# Editing a nanobody against a Katanobacteria PIN domain-containing protein

The starting design was a 116-residue nanobody that sat on a mostly helical face of its target, a PIN domain-containing protein from Katanobacteria, using all three CDR loops and some framework. All structures and binding outcomes here were computed, not measured.

Target sequence: MENESLLFDTSYIVSFCIVNDTNHVKAKELAEYLQTFSRKYTSNMVYAETATVLSQRLGKKEANILLDIFCQSGVVELFVDQPFHEMCKVEYSTWKNKNVSFIDMTSAILSRQEKIASIVSFDRHFIELGKKYGFKVIGI

Starting nanobody: EVKLVESGGGLVQPGGSLRLSCAASGSSSRYLFMGWYRQTPGKQRDLVADITSSGRTYYGDSVKGRFTISRDNTKNTVYLQMNSLKPEDTAVYYCYGNNSPVSAYWGQGTQVTVSS

In silico complex, binder last:
Amino acid sequence: MENESLLFDTSYIVSFCIVNDTNHVKAKELAEYLQTFSRKYTSNMVYAETATVLSQRLGKKEANILLDIFCQSGVVELFVDQPFHEMCKVEYSTWKNKNVSFIDMTSAILSRQEKIASIVSFDRHFIELGKKYGFKVIGI
Amino acid sequence: EVKLVESGGGLVQPGGSLRLSCAASGSSSRYLFMGWYRQTPGKQRDLVADITSSGRTYYGDSVKGRFTISRDNTKNTVYLQMNSLKPEDTAVYYCYGNNSPVSAYWGQGTQVTVSS
């Protein structure tokens, strides 16, 4: 359990940071449990999406503070580089469920490549991605 | 290392008021959230209220309009003003803090008892 790895999805980070978000309380309750995991990841794609959403919802100044704290919390940012991005395009184009975003797809494929055990998300679409790409979903 | 110390609990009659305080000490200089949970025997902790470093607040439905959370960032202290107290508010109140979305810190708790 404590040696397991996590990748954080945008939905968790946003819900944690935004007090009136539907999943705010659940995100706060999860934080203690997630603290016990030894390896914690996000990605440059999740960072970009999170920065955009937090800036739009809370304003740039507050968003910058929250992002800085998240980046200093021991979470490692995995990078979707150009070769990886091209692989994700191929897998995305064949995925039938149109409600799975490209960013969700990049997270699923990163989890397979990096052997990440779980993705933390409130997005139910990760359940089907977990079956294909071999990860559990925390938050559903 | 973060240490949270609660104070201000006690016995109060229904309709009365109490003010809880929680001071954070240790090496951490920033808290995203500080707030309060409460727990009755045999039940899970309930989020009572929390407040961001920028002052945005959340209140549980059972306490809205009766409780007010506030924060002094210069002292790393959070306050809970509890008015119009009811017997149902009887619980151990735990100070709670997050200095990141992946961390949680708890105080030892302070008893609040609302009884005639």
């Amino acid at each position: 359990m404590e040696n397991e790895s996590l990748l954080f999805d945008t939905s968790y980070i946003v819900s944690f940071c935004i007090v009136n978000d539907t999943n705010h309380v659940k995100a706060k309750e999860l934080a203690e449990y997630l603290q016990t995991f030894s390896r914690k990841y996000t990605s440059n794609m999740v960072y970009a999406e999170t920065a955009t959403v937090l800036s739009q919802r809370l304003g740039k100044k507050e968003a910058n503070i929250l992002l800085d704290i998240f980046c200093q919390s021991g979470v490692v940012e995995l990078f979707v580089d150009q070769p990886f991005h091209e692989m994700c395009k191929v897998e995305y184009s064949t995925w039938k469920n149109k409600n799975v975003s490209f960013i969700d797809m990049t997270s699923a494929i990163l989890s397979r490549q990096e052997k990440i055990a779980s993705i933390v998300s409130f997005d139910r679409h990760f359940i089907e991605l977990g079956k294909k790409y071999g990860f559990k979903v925390i938050g559903i | 290392e973060v240490k949270l110390v609660e104070s201000g609990g006690g016995l109060v009659q229904p309709g009365g008021s109490l003010r809880l305080s929680c001071a954070a000490s240790g090496s951490s200089s920033r808290y995203l959230f500080m707030g309060w949970y409460r727990q009755t025997p045999g039940k899970q902790r309930d989020l009572v209220a929390d407040i961001t470093s920028s002052g945005r607040t959340y209140y549980g439905d059972s306490v809205k309009g009766r409780f007010t959370i506030s924060r002094d960032n210069t002292k790393n202290t959070v306050y809970l003003q509890m008015n119009s107290l009811k017997p149902e508010d009887t619980a151990v109140y735990y100070c709670y803090g997050n200095n990141s979305p992946v961390s949680a810190y708890w105080g030892q708790g302070t008893q609040v008892t609302v009884s005639s």

Numbering runs sequentially along each chain, not by an antibody scheme. The binder's Leu32, Phe33 and Pro101 covered a hydrophobic patch that included target Phe16, Leu66, Ile69 and Phe70. Around it, binder Arg30, Asp50 and Arg56 formed salt bridges with target Asp68, Lys28 and Glu62, respectively. Each trial edited the best design so far, the incumbent, and was compared with it.

## Trial 1: Ser54Ala

Ser54, in CDR2, hydrogen-bonded to target Glu62. Introduced into the incumbent, Ser54Ala produced no net change in predicted binding and was not kept. Alanine still rested against Glu62 without a hydroxyl, suggesting that the hydrogen bond was worth little.

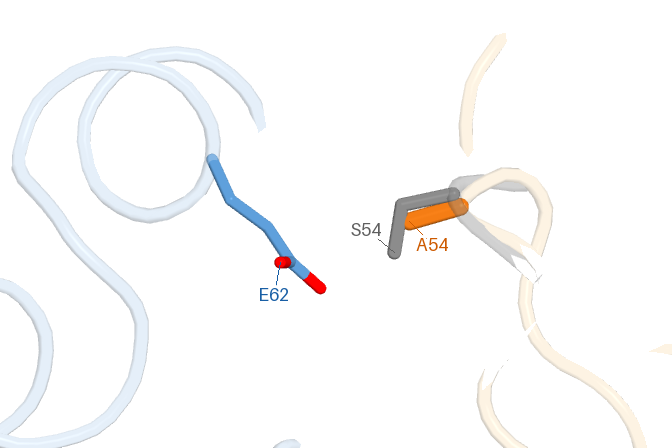
Ser54Ala beside target Glu62, with the old side chain in gray, the new one in orange and the target in blue. In every panel, a dashed line is a polar contact in that particular model; only those that persist from model to model count as bonds in the text.

## Trial 2: Val102Phe

Val102, in CDR3, lay against the target's strand residues Phe8 and Lys40. According to the prediction, Val102Phe made the binder far better at holding the target, and this became the incumbent.

Phenylalanine kept both contacts, reached target Ser73 and Val75, and made a backbone-to-backbone hydrogen bond with target Gln35. Elsewhere, binder Leu32 gained target Phe16, while binder Asp50 lost its hydrogen bond to target His24. The ring likely filled a largely nonpolar recess that valine was too short to occupy.

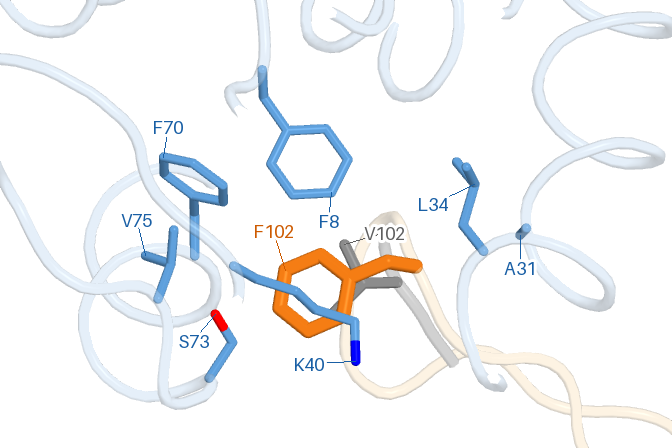
Val102Phe among target Phe8, Leu34, Lys40, Phe70, Ser73 and Val75.

## Trial 3: Pro101Trp

Pro101, in CDR3, touched target Phe16 and Phe70, and its backbone hydrogen-bonded to target Tyr12. Pro101Trp probably impaired binding severely, going by the model, and was dropped.

Tryptophan preserved those interactions and added target Ile13, but binder Leu32 and Ser103 lost contact with target Phe16 and Gln35, respectively. Proline restricts the backbone, so replacing it may have loosened the loop, or the bulky ring may have crowded its neighbors.

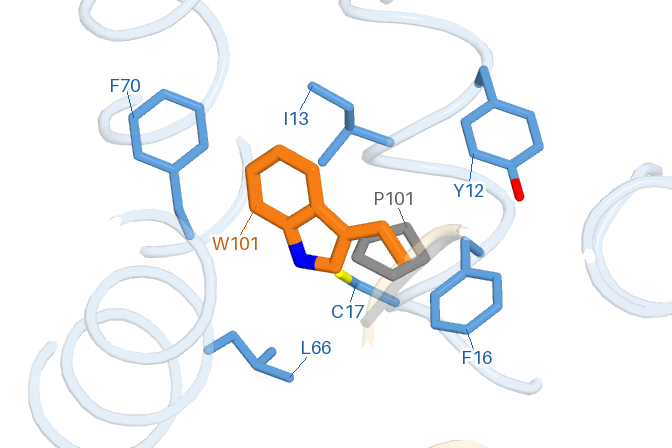
Pro101Trp with target Tyr12, Ile13, Phe16 and Phe70.

## Trial 4: Asn99Leu/Ser100Asn/Pro101Phe

In CDR3, Asn99 grazed target Ile69, Ser100 brushed target Phe16 and Ser73, and Pro101 sat on the hydrophobic patch. Asn99Leu/Ser100Asn/Pro101Phe, when placed in the incumbent, shifted computed binding unfavorably and was discarded.

Leu99 remained peripheral, Asn100 settled against target Ser73, and Phe101 added target Ile13, Cys17 and Ile69. However, binder Arg30 lost its salt bridge and binder Leu32 lost target Leu66. The new packing may have come at CDR1's expense, though this trial could not separate the edits.

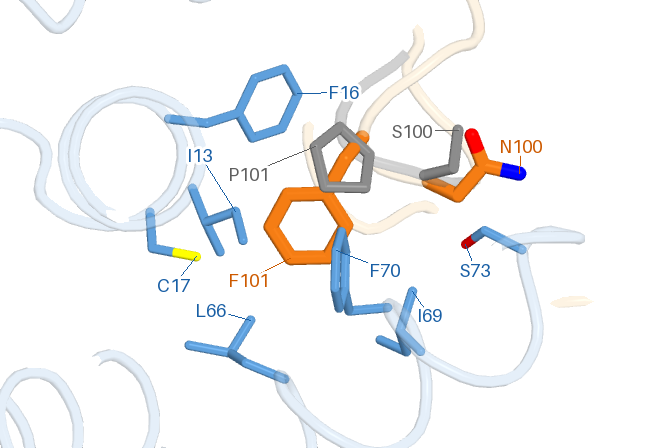
Pro101Phe and Ser100Asn near target Ile13, Phe16, Cys17, Ile69, Phe70 and Ser73.

## Trial 5: Ser29Phe

Ser29, in CDR1, had no lasting contact with the target. Introduced into the incumbent, Ser29Phe produced a loss in predicted binding, so serine stayed. Phenylalanine found no partner either, and binder Ser103 lost target Gln35. The contacts did not clearly explain the result.

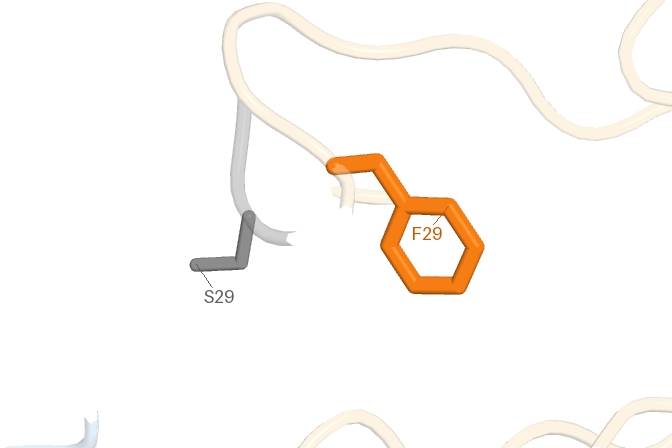
Ser29Phe, with no target residue close enough to be drawn.

## Trial 6: Tyr58Phe/Phe102Ile/Ser103Gly

CDR2's Tyr58 leaned on target Val19, while in CDR3 Phe102 occupied the recess by target Phe8 and Ser103 touched target Gln35. According to the prediction, Tyr58Phe/Phe102Ile/Ser103Gly made the binder far worse at holding the target, and the incumbent stood.

The variant could not be placed reliably, so its contacts were unknown. Losing the ring at 102 was a plausible cause, but glycine's flexibility or the missing tyrosine hydroxyl could have contributed.

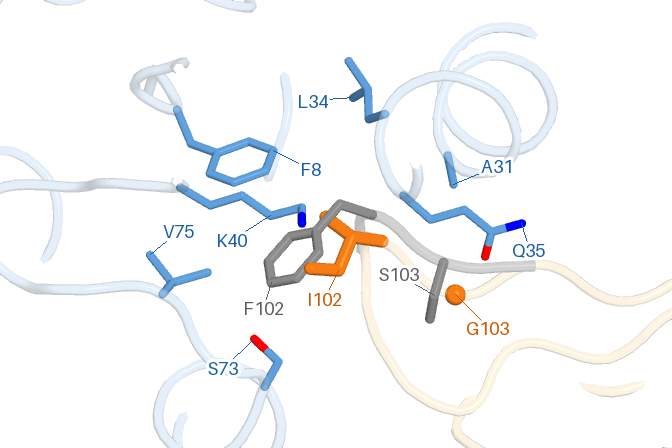
Phe102Ile and Ser103Gly with target Phe8, Gln35, Lys40, Ser73 and Val75.

## Trial 7: Thr57Ile/Ser100Asn/Pro101Phe

Thr57, in CDR2, made no consistent contact, whereas Ser100 skimmed target Phe16 and Ser73 and Pro101 met target Phe16 and Phe70. Thr57Ile/Ser100Asn/Pro101Phe was predicted to impair binding sharply and was not retained.

Ile57 only just reached target Val19, Asn100 met target Ser73, and Phe101 spread across the hydrophobic patch. As in trial 4, binder Arg30 lost its bridge to target Asp68, hinting that the shared CDR3 edits disturbed how CDR1 sat.

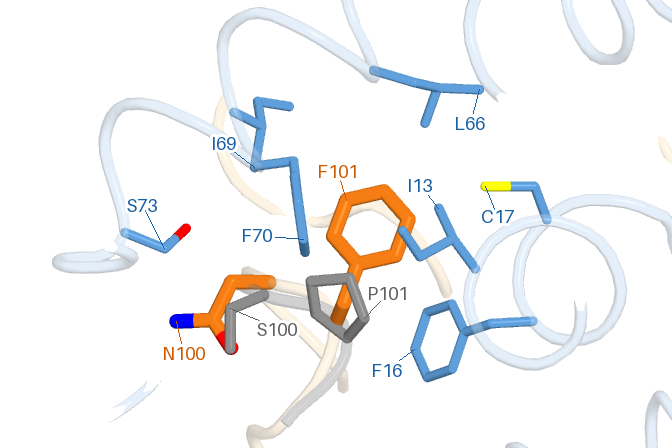
Pro101Phe and Ser100Asn beside target Phe16, Leu66, Ile69, Phe70 and Ser73.

## Trial 8: Ser100Asn

Ser100, in light contact with target Phe16 and Ser73, was next edited alone. Ser100Asn, when placed in the incumbent, shifted modelled binding unfavorably and was set aside.

Asparagine again pressed against target Ser73, and binder Arg56 and Tyr58 rearranged their contacts around target Val19. Perhaps the larger amide shed water without earning a hydrogen bond in return.

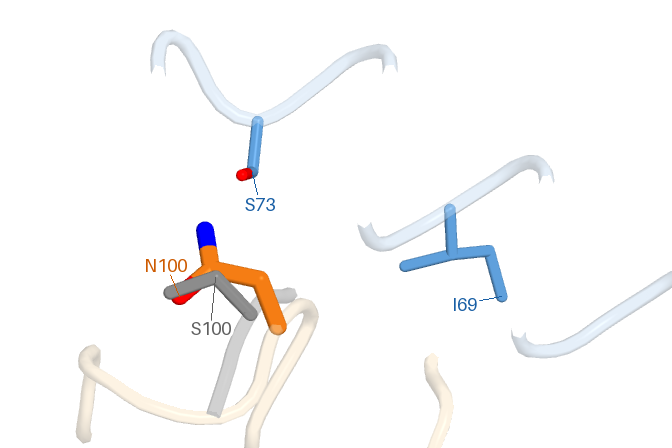
Ser100Asn next to target Ile69 and Ser73.

## Trial 9: Phe102Leu

Phe102 contacted target Phe8, Lys40, Ser73 and Val75, with a backbone hydrogen bond to target Gln35. Introduced into the incumbent, Phe102Leu produced a large loss in predicted binding, so phenylalanine remained.

Leucine kept the same packing partners but lost the hydrogen bond. Since valine had also done much less well here, the recess seemed to reward a large, flat ring over hydrophobicity alone.

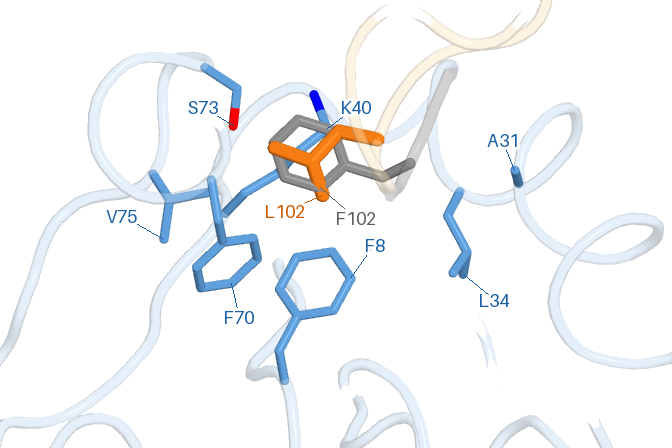
Phe102Leu among target Phe8, Lys40, Ser73 and Val75.

## Trial 10: Leu32Gly/Asp50Leu/Ser54Arg

CDR1's Leu32 covered target Phe16, Leu66 and Ile69. In CDR2, Asp50 paired with target Lys28 and Ser54 with target Glu62. According to the prediction, Leu32Gly/Asp50Leu/Ser54Arg made the binder much worse at holding the target, and it was rejected.

No dependable binding arrangement emerged. Removing a central hydrophobic side chain and a salt bridge together was likely too costly, although no single edit could be blamed.

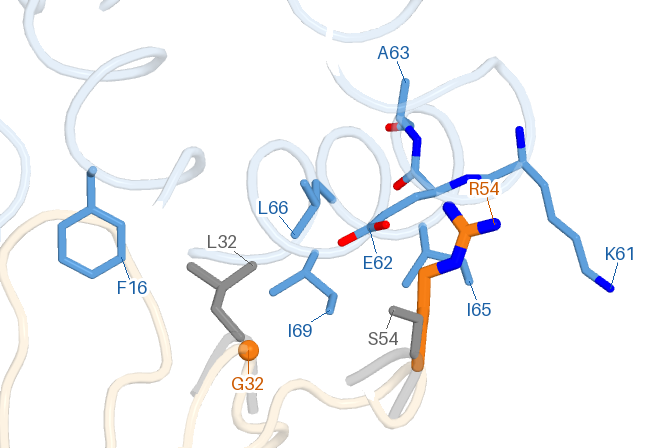
Leu32Gly and Ser54Arg, laid onto the earlier design's pose, near target Phe16, Glu62, Leu66 and Ile69.

## Trial 11: Tyr105Phe

Tyr105, in CDR3, lay against target Gln35 and hydrogen-bonded to it. Tyr105Phe probably made no difference to binding, as modelled, and was not adopted. Phenylalanine lost the bond and hardly touched Gln35, so this interaction appeared dispensable.

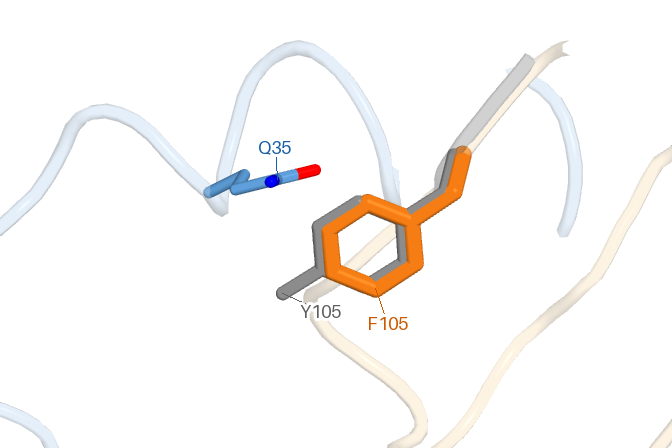
Tyr105Phe beside target Gln35.

## Trial 12: Thr52Ser/Ser53Met/Ala104Val

In CDR2, Thr52 grazed target Glu62 and Ser53 skimmed target Ile65, Leu66 and Ile69. CDR3's Ala104 touched target Glu32 and bonded through its backbone to target Gln35. Thr52Ser/Ser53Met/Ala104Val, when placed in the incumbent, shifted predicted binding favorably, and all three edits were carried forward.

Met53 nestled against target Ile65 and Ile69, while Ser52 and Val104 kept their predecessors' contacts. Binder Asp50 regained its bond to target His24, and binder Arg56 regained target Val19 and Leu58. Flexible, nonpolar methionine plausibly suited the two isoleucines, but none of these edits was tested alone.

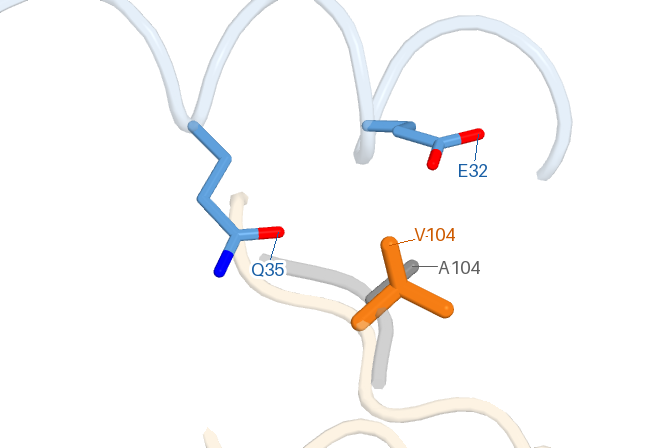
Ala104Val with target Glu32 and Gln35.

## Trial 13: Pro101Phe

In the new incumbent, Pro101 still met target Tyr12, Phe16 and Phe70. Introduced alone, Pro101Phe produced a large loss in computed binding and was dropped.

Phenylalanine added target Cys17 and Ile69, and its backbone hydrogen bond moved from target Tyr12 to Ser73. Binder Leu32 lost target Leu66, and binder Met53 lost target Ile69. Every variant with an aromatic at 101 had cost Leu32 a contact, consistent with crowding on a shared patch.

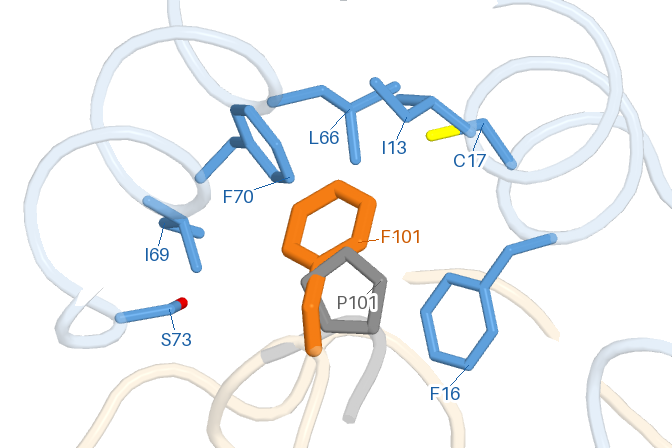
Pro101Phe among target Phe16, Cys17, Leu66, Ile69, Phe70 and Ser73.

## Trial 14: Ser54Tyr

Ser54 still touched and hydrogen-bonded to target Glu62. According to the prediction, Ser54Tyr made the binder no better or worse at holding the target, so serine stayed. Tyrosine gave up the bond and lay along target Glu62 and Ile65. Together with the alanine result, this suggested a tolerant position.

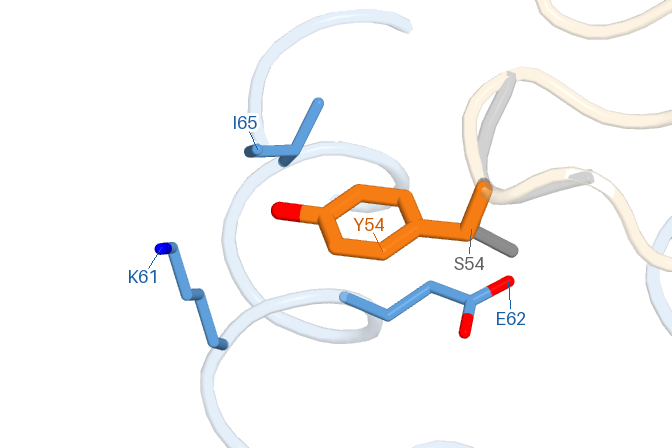
Ser54Tyr near target Lys61, Glu62 and Ile65.

## Trial 15: Ser103Asn

Ser103, in CDR3, now only brushed target Ala31 and Gln35. Ser103Asn probably made no difference to binding, by the calculation, and was not kept. Asparagine scarcely reached Gln35, and binder Phe102 lost target Leu34. Neither side chain at 103 seemed engaged enough to matter.

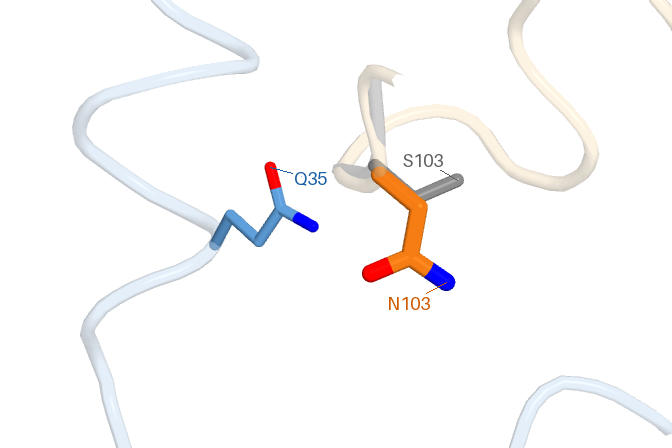
Ser103Asn beside target Gln35.

## The resulting design: Thr52Ser/Ser53Met/Val102Phe/Ala104Val

The best design combined the edits of trials 2 and 12. It was predicted to bind far better than the start, with a confidently modelled interface.

Final nanobody: EVKLVESGGGLVQPGGSLRLSCAASGSSSRYLFMGWYRQTPGKQRDLVADISMSGRTYYGDSVKGRFTISRDNTKNTVYLQMNSLKPEDTAVYYCYGNNSPFSVYWGQGTQVTVSS

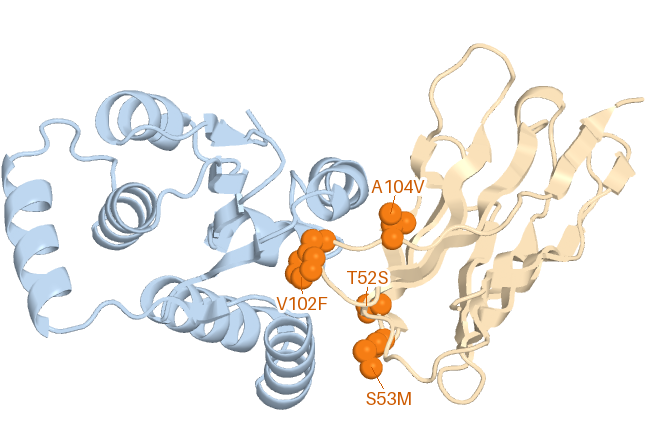
The whole final complex, with the target in pale blue, the binder in pale orange and the side chains that differ from the start as orange spheres.

## What this target wants from a binder

The predictions most clearly favored phenylalanine at binder position 102, finally surrounded by target Phe8, Leu34, Lys40, Phe70, Ser73 and Val75, next to a compact proline at 101. The best design also covered the target's helices with hydrophobic Leu32, Phe33 and Met53, the last supported only in combination with Ser52 and Val104.

Around that core, it paired binder Arg30, Arg45, Asp50 and Arg56 with target Asp68, Glu32, Lys28 and Glu62, respectively, though none of these salt bridges was tested alone. Binder positions 54, 103 and 105 tolerated the single edits tried.

The predictions disfavored smaller aliphatic side chains at binder position 102, aromatics at 101, asparagine at 100, phenylalanine at 29, and the combined edit that removed Leu32 and Asp50. They favored bulk where the target seemed to have room for it, and extra contacts alone were a poor guide to a better design.